# Side-chain changes in an antibody Fv designed against the toxin CcdB

The binder covers a surface of CcdB, a toxin from Sphingomonadales, where largely nonpolar strands meet several loops. One loop presents two acidic residues followed by a nonpolar stretch of alanine, proline and valine, and another presents a glutamine between two phenylalanines. All structures and binding outcomes described here are computed predictions, not experimental measurements.

Target sequence: MARLDVHRQPDGALVLDCQADILSGLNTRLVVPLLPPDEAPAVAADRLNPKFEIEGETVIMFTQFASAMPIRELGTPIVSLAKEHSAIMNALDMLLTGY

Starting Fv sequence: VH: QVQLQQSGPRLVRPSQTLSLTCAISGDSLIKRYILWSWIRQSPSRGLEWLGRTYYRGSWNNDYAVSVKSRITVNPDTSRNQFTLQLNSVTPEDTALYYCAREFGYGEFVFADYWGQGTLVTVSS VL: QSALTQPASVSGSPGQSITISCTGTSSDVGSGNLFTWYQQHPDKAPKVLLYYTSYRYSGVSSRFSGSKSGNTASLTISGLQAEDQADYHCSSVLPGLRLVFGGGTKLTVL

Modelled complex:
């Protein structure tokens, strides 16, 4: 379990683990859903909702839907988005500070 | 590109069943975050959500308390449609009826695509 | 009684800013609730403007903005234009994912 790992939940939904590794002792993780474009609200192109490729499929990071999730509910880690660090941090900065 | 096209009769007699159909193009009935609903509008009550159908491993329904005893919303996957049946109508069921696509995540839901509306009059 | 209360009407002149309020009136619509705003022109279906209280749906002008304080949501329209004359509906979600709407607000552009 590491920051910027993508987890697949039992129902197939994807979540991005955004919690710092130094805080891995907590019972919850800050997660953001990754939604397929055809099942998500239409979004303007902006830094709050960046797009990524996961297993050949496009997903949208819905940063405004960030929530706490118990570790036992995360599901299986499938890939890391650590290479997308800048886009993810820009989205989180927009959510948290407005910058 | 998602379009919802409604059909059904516009005049229904009291005590009969109101039945409407919503045909979907540019989308599929079975999607993880999508729900399919009926909403009506009248001058006296404004917009009133009636109920929905959606697939989460099996077909599910949620219904407004005010109509729960009389309403059924059914999917038809073979025709990519869903229907409203409202039993035992009275003149107070006269309204403009919309079908809608809803997006839902967690405890939040909203309607992002609406049909054109069907004015249904209940009178003898 | 509606779970959401809106003013029946508001008016403004072209170029002005106006705000429409939407207040939860039951314990089920508390400070943690999130709101959706719809615009409805005469003889047209509602169109979503804002969801999740403050996020604009694709294609919606930046003149529309949303906020909340406690159980009151606010829709603000800046730079008011003639085509903004319409009915505006707020909505929220009750337990059991039951969608509820306010009574609507008629905006007149004078």
């Amino acid at each position: 379990m590491a920051r910027l790992d993508v987890h697949r939940q039992p129902d197939g939904a994807l979540v991005l683990d955004c919690q710092a590794d130094i805080l891995s002792g907590l019972n919850t993780r800050l997660v953001v859903p990754l939604l397929p474009p055809d099942e998500a609200p239409a979004v303007a192109a902006d830094r709050l909702n960046p797009k990524f490729e996961i297993e050949g499929e496009t997903v949208i990071m819905f940063t405004q839907f960030a929530s706490a999730m118990p570790i036992r509910e995360l599901g299986t880690p499938i890939v890391s988005l650590a290479k997308e660090h800048s886009a993810i941090m820009n989205a989180l900065d927009m959510l948290l500070t407005g910058y | 590109q998602v379009q919802l096209q409604q059909s059904g009769p516009r005049l229904v007699r009291p005590s009969q069943t109101l039945s409407l159909t919503c045909a979907i193009s540019g989308d599929s009935l079975i999607k993880r975050y999508i729900l399919w609903s009926w909403i009506r509008q009248s001058p006296s009550r404004g917009l009133e959500w009636l109920g929905r159908t959606y697939y989460r491993g099996s077909w599910n329904n949620d219904y407004a308390v005010s109509v729960k005893s009389r309403i059924t919303v059914n999917p038809d996957t073979s025709r990519n449609q869903f229907t409203l049946q409202l039993n035992s109508v009275t003149p107070e069921d006269t309204a403009l009826y919309y079908c809608a696509r809803e997006f839902g995540y967690g405890e939040f839901v909203f309607a992002d695509y609406w049909g054109q509306g069907t004015l249904v009059t209940v009178s003898s | 009684q509606s779970a959401l209360t809106q003013p029946a009407s508001v008016s403004g002149s072209p170029g002005q800013s106006i705000t429409i309020s939407c207040t939860g009136t039951s314990s089920d619509v508390g400070s943690g609730n999130l709101f959706t705003w719809y615009q409805q022109h005469p003889d047209k279906a509602p169109k979503v403007l804002l969801y999740y209280t403050s996020y604009r749906y694709s294609g919606v002008s930046s003149r529309f903005s949303g906020s909340k304080s406690g159980n009151t949501a606010s829709l603000t329209i800046s730079g008011l234009q003639a085509e903004d004359q319409a009915d505006y509906h707020c909505s929220s979600v009750l337990p059991g994912l039951r969608l509820v709407f306010g009574g609507g607000t008629k905006l007149t552009v004078l």

Binder residues carry the prefix H: (heavy chain) or L: (light chain) and are numbered sequentially along each chain, not by an antibody scheme. Residues without a prefix belong to the target. Each variant is made from, and compared with, the template, meaning the best design up to that point.

In the starting model, CDR-H1 lies against D11 to A13 and L35 to E39, with a salt bridge from H:K31 to D38. Aromatic residues of CDR-H3 cover P33, L35, P41 and F65. CDR-L2 and the neighbouring framework residue H:Y51 meet P41 to V43, L48, Q64 and F65.

## 1. H:Y105→H/H:F110→E

The H:Y105→H/H:F110→E variant is predicted to engage the target far less strongly than the template does. In the template, H:Y105 rests against P33 and F65, and H:F110 against P41. With both CDR-H3 residues replaced, the complex cannot be modelled reliably. More polar side chains probably suit these nonpolar partners poorly, although the two effects cannot be separated. The starting design remains the template.

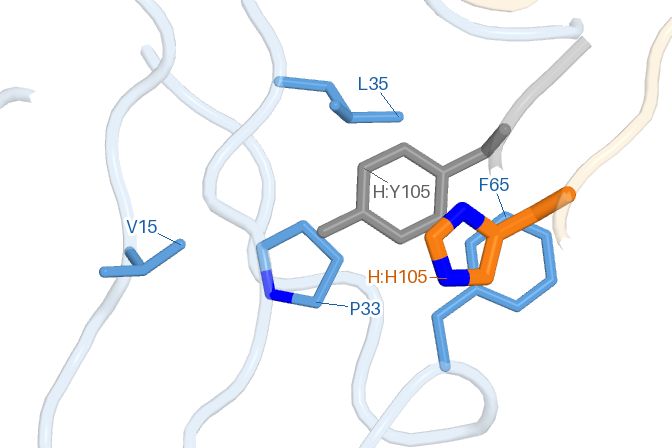
H:Y105→H beside target residues V15, P33, L35 and F65, with the old side chain in gray, the new one in orange and the target residues in blue. The close-ups each come from a single predicted structure, whose polar contacts are dashed; only those that persist from model to model count as bonds in the text.

## 2. H:A111→P

For H:A111→P, the computed verdict is an improved binder. Neither alanine nor proline at this CDR-H3 position keeps a steady contact with the target. Elsewhere, H:R101 gains a hydrogen bond to the backbone of D38, while H:F103 loses its contact with E39. Proline restricts the backbone, so it may favor a loop shape that fits the target. The change is carried forward.

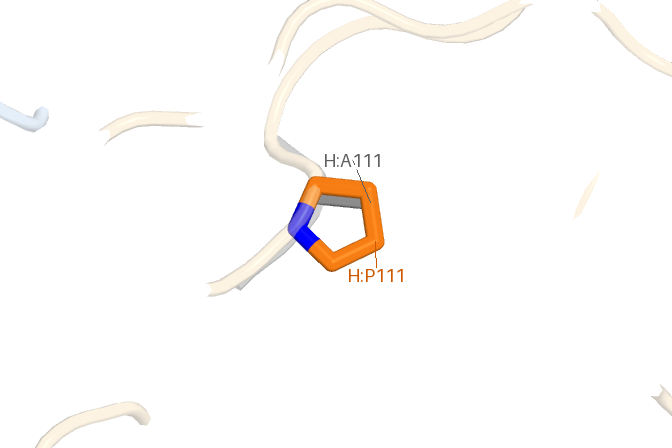
H:A111→P, with no target residue near enough to be drawn.

## 3. H:Y33→F/L:Y51→I

Modelled with the target, H:Y33→F/L:Y51→I appears to be a much weaker binder. In the template, H:Y33 of CDR-H1 lies against L35, P36 and E39 and hydrogen-bonds to E39 through its backbone. L:Y51 touches P41 and F62 and hydrogen-bonds to Q64. The variant has no dependable placement and is set aside. Isoleucine offers neither the reach nor the hydroxyl of tyrosine, but this pair alone cannot show which change is responsible.

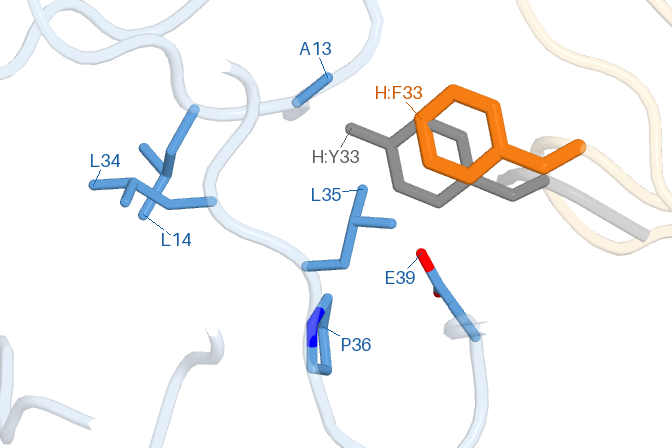
H:Y33→F with target residues including L35, P36 and E39.

## 4. H:F103→V/H:Y105→L

For H:F103→V/H:Y105→L, predicted affinity falls sharply relative to the template. The two CDR-H3 rings cover a nonpolar patch, H:F103 meeting L35, A40, P41 and F65, and H:Y105 meeting P33 and F65. Without them, the binding arrangement becomes uncertain. Both replacements are hydrophobic, which suggests that at least one position also needs the breadth or flatness of a ring.

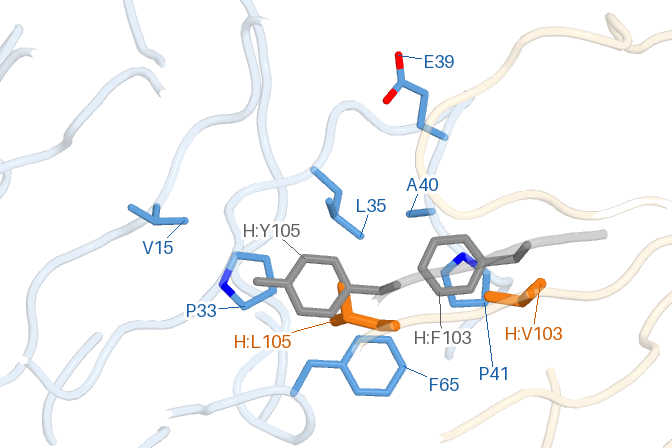
H:F103→V/H:Y105→L with target residues including P33, L35, P41 and F65.

## 5. H:F103→Y

The H:F103→Y variant shows greatly reduced binding in the prediction. It adds only a hydroxyl to the ring that sits among L35, A40, P41 and F65, yet no reliable complex results. One plausible reason is that the hydroxyl would have to shed water to enter a nonpolar site, with no good hydrogen bond in return.

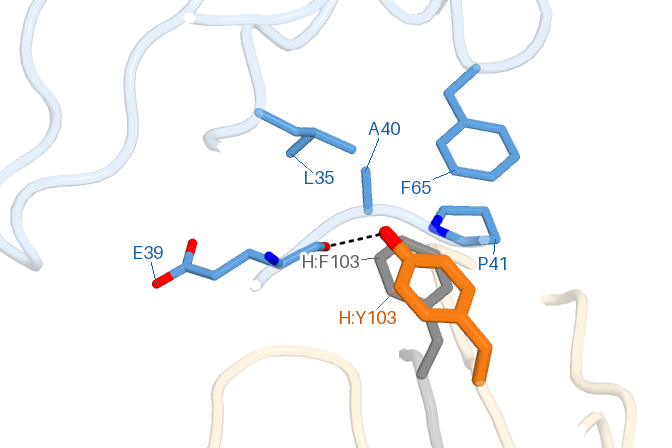
H:F103→Y beside target residues L35, E39, A40, P41 and F65.

## 6. H:F103→W

Computed against the template, H:F103→W is strongly negative for binding. Tryptophan keeps the contacts with L35, A40, P41 and F65 and adds a hydrogen bond to the backbone of E39. The CDR-H1 contacts shift as well. H:K31 gains a hydrogen bond to the D38 backbone but leaves E39, H:R32 trades its backbone hydrogen bond to E39 for a salt bridge, and H:Y33 loses P36.

The larger ring may disturb the fit of the neighbouring loop by more than the new polar contacts can repay. The template keeps phenylalanine.

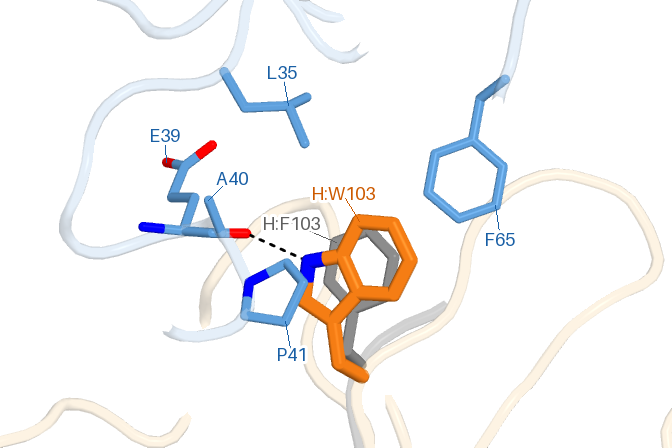
H:F103→W among target residues L35, E39, A40, P41 and F65.

## 7. L:Y55→N

The L:Y55→N variant is expected to engage the target much less strongly than the template. This CDR-L2 tyrosine lies against L48 and Q64, whereas the shorter asparagine only grazes them. L:Y51 also loses its hydrogen bond to Q64. The ring probably both covers L48 and helps hold Q64 in position for that bond.

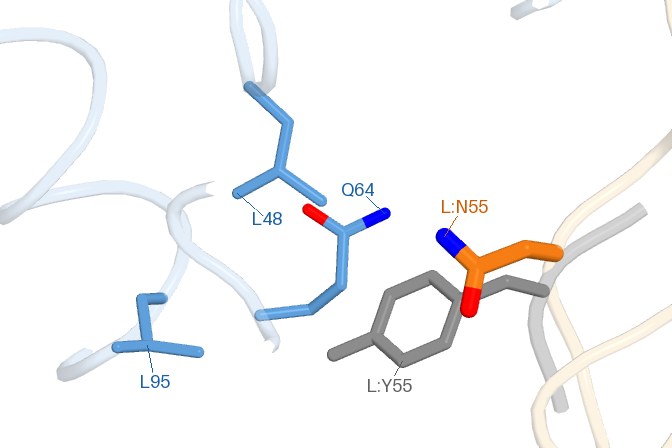
L:Y55→N beside target residues L48, Q64 and L95.

## 8. H:Y33→L/L:Y55→F

For H:Y33→L/L:Y55→F, the predicted verdict is an impaired binder. L:F55 preserves the contacts with L48 and Q64, but H:L33 retains only L35, giving up P36 and E39. Nearby, H:R32 loses G12 and its backbone hydrogen bond to E39, and H:I34 parts from E39. New contacts from H:K31 to D38 and from H:R32 to E39 evidently do not compensate. The losses cluster around the heavy-chain change, though this variant does not isolate it.

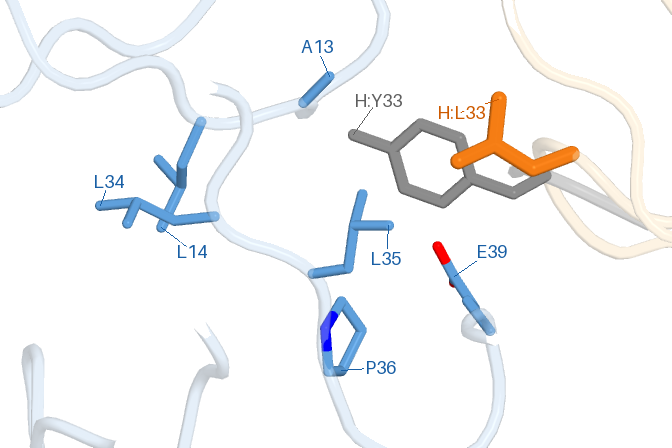
H:Y33→L with target residues including A13, L35, P36 and E39.

## 9. H:D112→E

In the modelled complex, H:D112→E appears to be a stronger binder. Aspartate at this CDR-H3 position scarcely reaches P41. Glutamate settles against P41 and hydrogen-bonds to the backbone of A42, while H:F103 loses A40 and L:Y57 loses P41. Since the charge is unchanged, the gain probably comes from the extra methylene, which brings the carboxylate within reach of the target backbone. The change joins H:A111→P in the template.

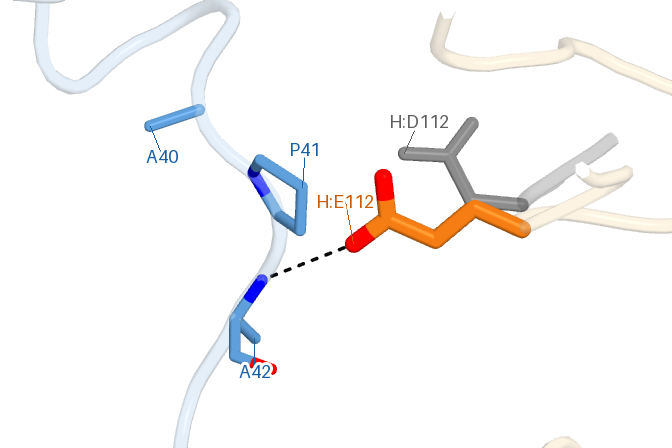
H:D112→E beside target residues A40, P41 and A42.

## 10. H:I34→R

With H:I34→R, computed affinity drops far below that of the template. This CDR-H1 isoleucine leans on E39. Arginine keeps that contact and adds hydrogen bonds to the backbones of D38 and E39, so the contacts do not explain the result. No salt bridge forms despite the acidic neighbours, and confining a long, charged side chain here may cost more than it returns.

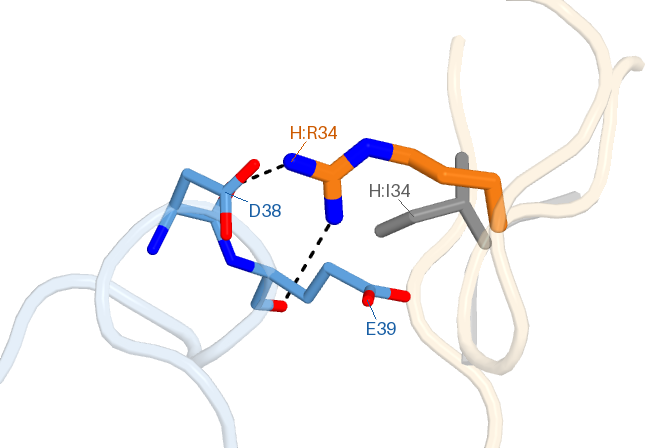
H:I34→R beside target residues D38 and E39.

## 11. L:S58→I

The L:S58→I variant shows essentially unchanged binding in the model. Both residues touch A42 and V43, and both form a backbone-to-backbone hydrogen bond with A42. This CDR-L2 position seems to act mainly through its main chain, so added nonpolar bulk brings no clear benefit. The template keeps serine.

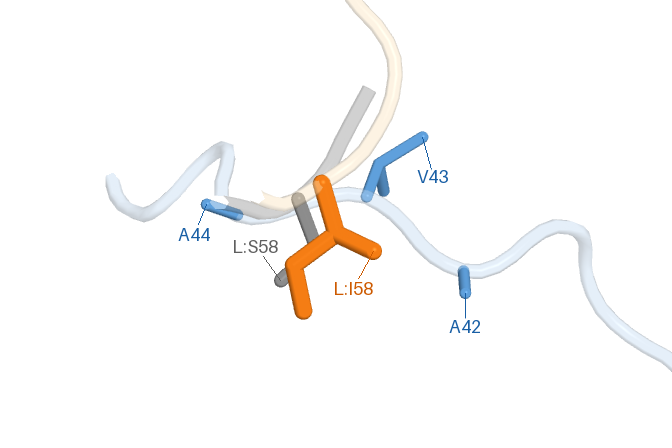
L:S58→I beside target residues A42, V43 and A44.

## 12. H:Y33→L

Computed against the template, H:Y33→L alone is negative for binding. Leucine keeps L35, E39 and the backbone hydrogen bond to E39, but does not reach P36. H:R32 loses G12 and its hydrogen bond to the D11 backbone, and L:Y51 loses V43, while H:F103 gains A40 and H:Y105 gains L35. The P36 and G12 contacts also disappear in variant 8, which suggests that a ring here both covers the proline and helps position the adjacent arginine.

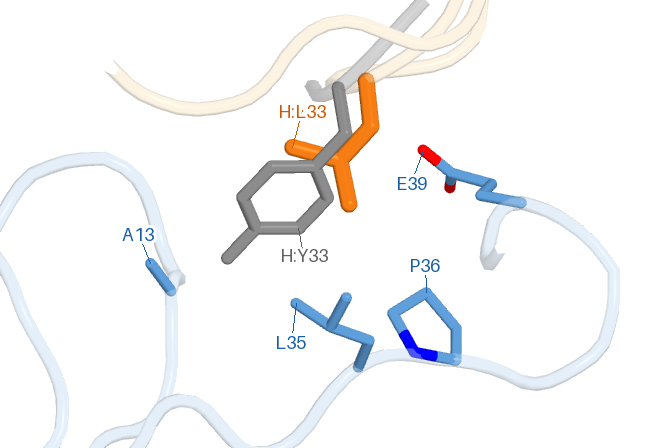
H:Y33→L beside target residues A13, L35, P36 and E39.

## 13. H:Y105→D

The H:Y105→D variant is predicted to engage the target far more weakly than the template. The ring that covers P33 and F65 is gone, and the binder can no longer be placed with confidence. A short, charged side chain is probably a poor partner for those nonpolar rings. Unlike variants 1 and 4, this variant ties a large loss to this position alone.

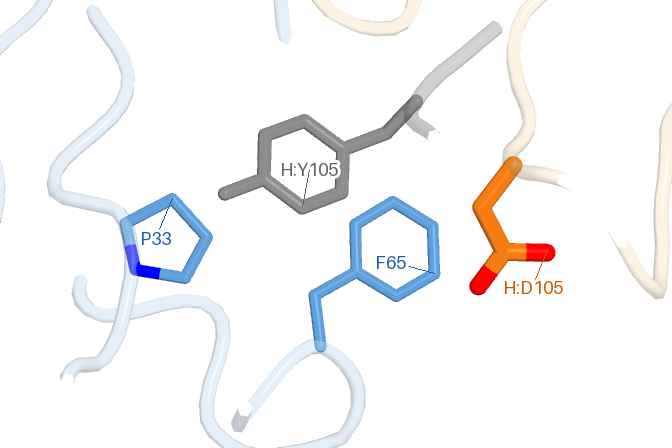
H:Y105→D beside target residues P33 and F65.

## 14. H:G104→S/L:T53→A

For H:G104→S/L:T53→A, the model's verdict is an improved binder. Neither position holds a steady contact with the target before or after, so contacts offer no explanation. Serine may stiffen CDR-H3 between H:F103 and H:Y105, and alanine may subtly alter CDR-L2, but neither change can be credited separately. Both are carried forward.

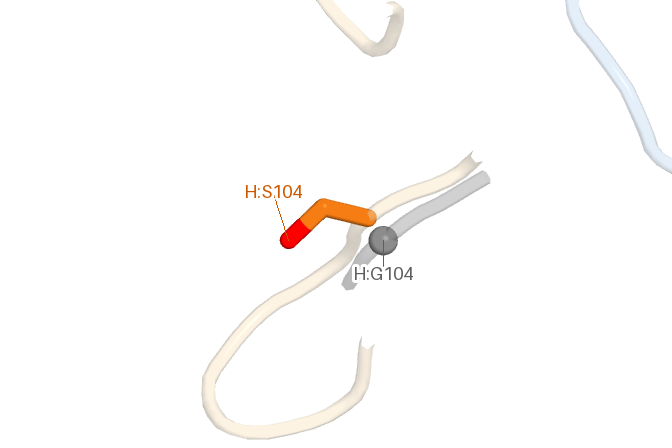
H:G104→S, with no target residue close enough to appear.

## 15. H:Y33→F

Modelled in the complex, H:Y33→F seems to bind about as well as the template. Phenylalanine reproduces the contacts with L35, P36 and E39 and the backbone hydrogen bond to E39. Set beside the leucine variants, this suggests that the ring matters and the hydroxyl is dispensable. It also points to L:Y51→I as the likelier cause of the loss in variant 3, although the template has since changed. Tyrosine is retained.

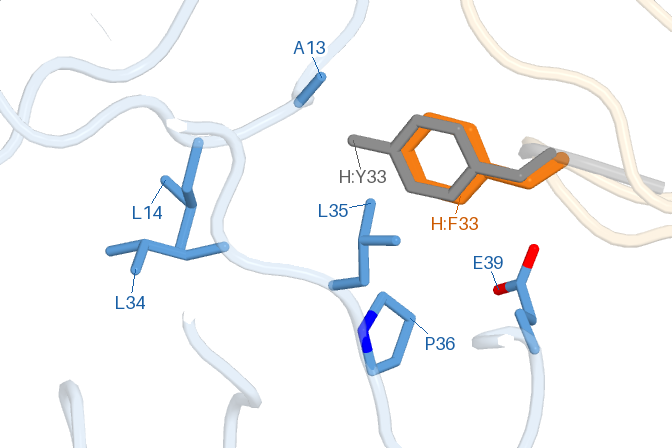
H:Y33→F among target residues A13, L14, L34, L35, P36 and E39.

## The resulting design

The best design is variant 14, which carries H:G104→S/H:A111→P/H:D112→E/L:T53→A. It is predicted to bind far better than the starting design, and its interface is modelled with confidence.

Final Fv sequence: VH: QVQLQQSGPRLVRPSQTLSLTCAISGDSLIKRYILWSWIRQSPSRGLEWLGRTYYRGSWNNDYAVSVKSRITVNPDTSRNQFTLQLNSVTPEDTALYYCAREFSYGEFVFPEYWGQGTLVTVSS VL: QSALTQPASVSGSPGQSITISCTGTSSDVGSGNLFTWYQQHPDKAPKVLLYYASYRYSGVSSRFSGSKSGNTASLTISGLQAEDQADYHCSSVLPGLRLVFGGGTKLTVL

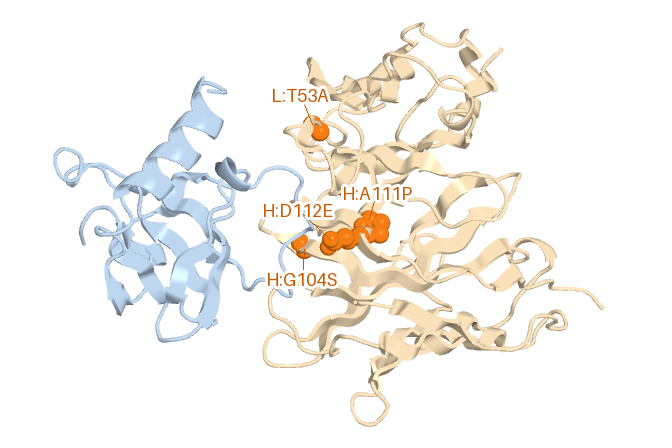
The whole final complex, with the target in pale blue, the binder in pale orange and the side chains that differ from the start as orange spheres.

## What this target wants from a binder

The predictions favor aromatic cover for the nonpolar patch formed by P33, L35, P36, P41 and F65. H:F103 and H:Y105 fare better than every replacement tried, and either tyrosine or phenylalanine serves at H:33. H:F108 and H:F110 add contacts with F65 and P41, respectively. On the light chain, the models favor a ring at L:55 over L48 and Q64, and probably tyrosine at L:51 for its hydrogen bond to Q64.

Along the loop from D38 to V43, the favored design keeps the H:K31 salt bridge and the nonpolar H:I34, and uses glutamate at H:112 to reach the backbone of A42. L:58 bonds to the same residue through its main chain and accepts serine or isoleucine. Away from direct contact, the predictions favor H:P111 and the pair H:S104 and L:A53.

The predictions argue against shrinking or charging the interface rings, adding a hydroxyl or extra bulk at H:103, and placing arginine at H:34. Extra hydrogen bonds alone are a poor guide on this surface, since both H:W103 and H:R34 add them and are predicted to bind far more weakly.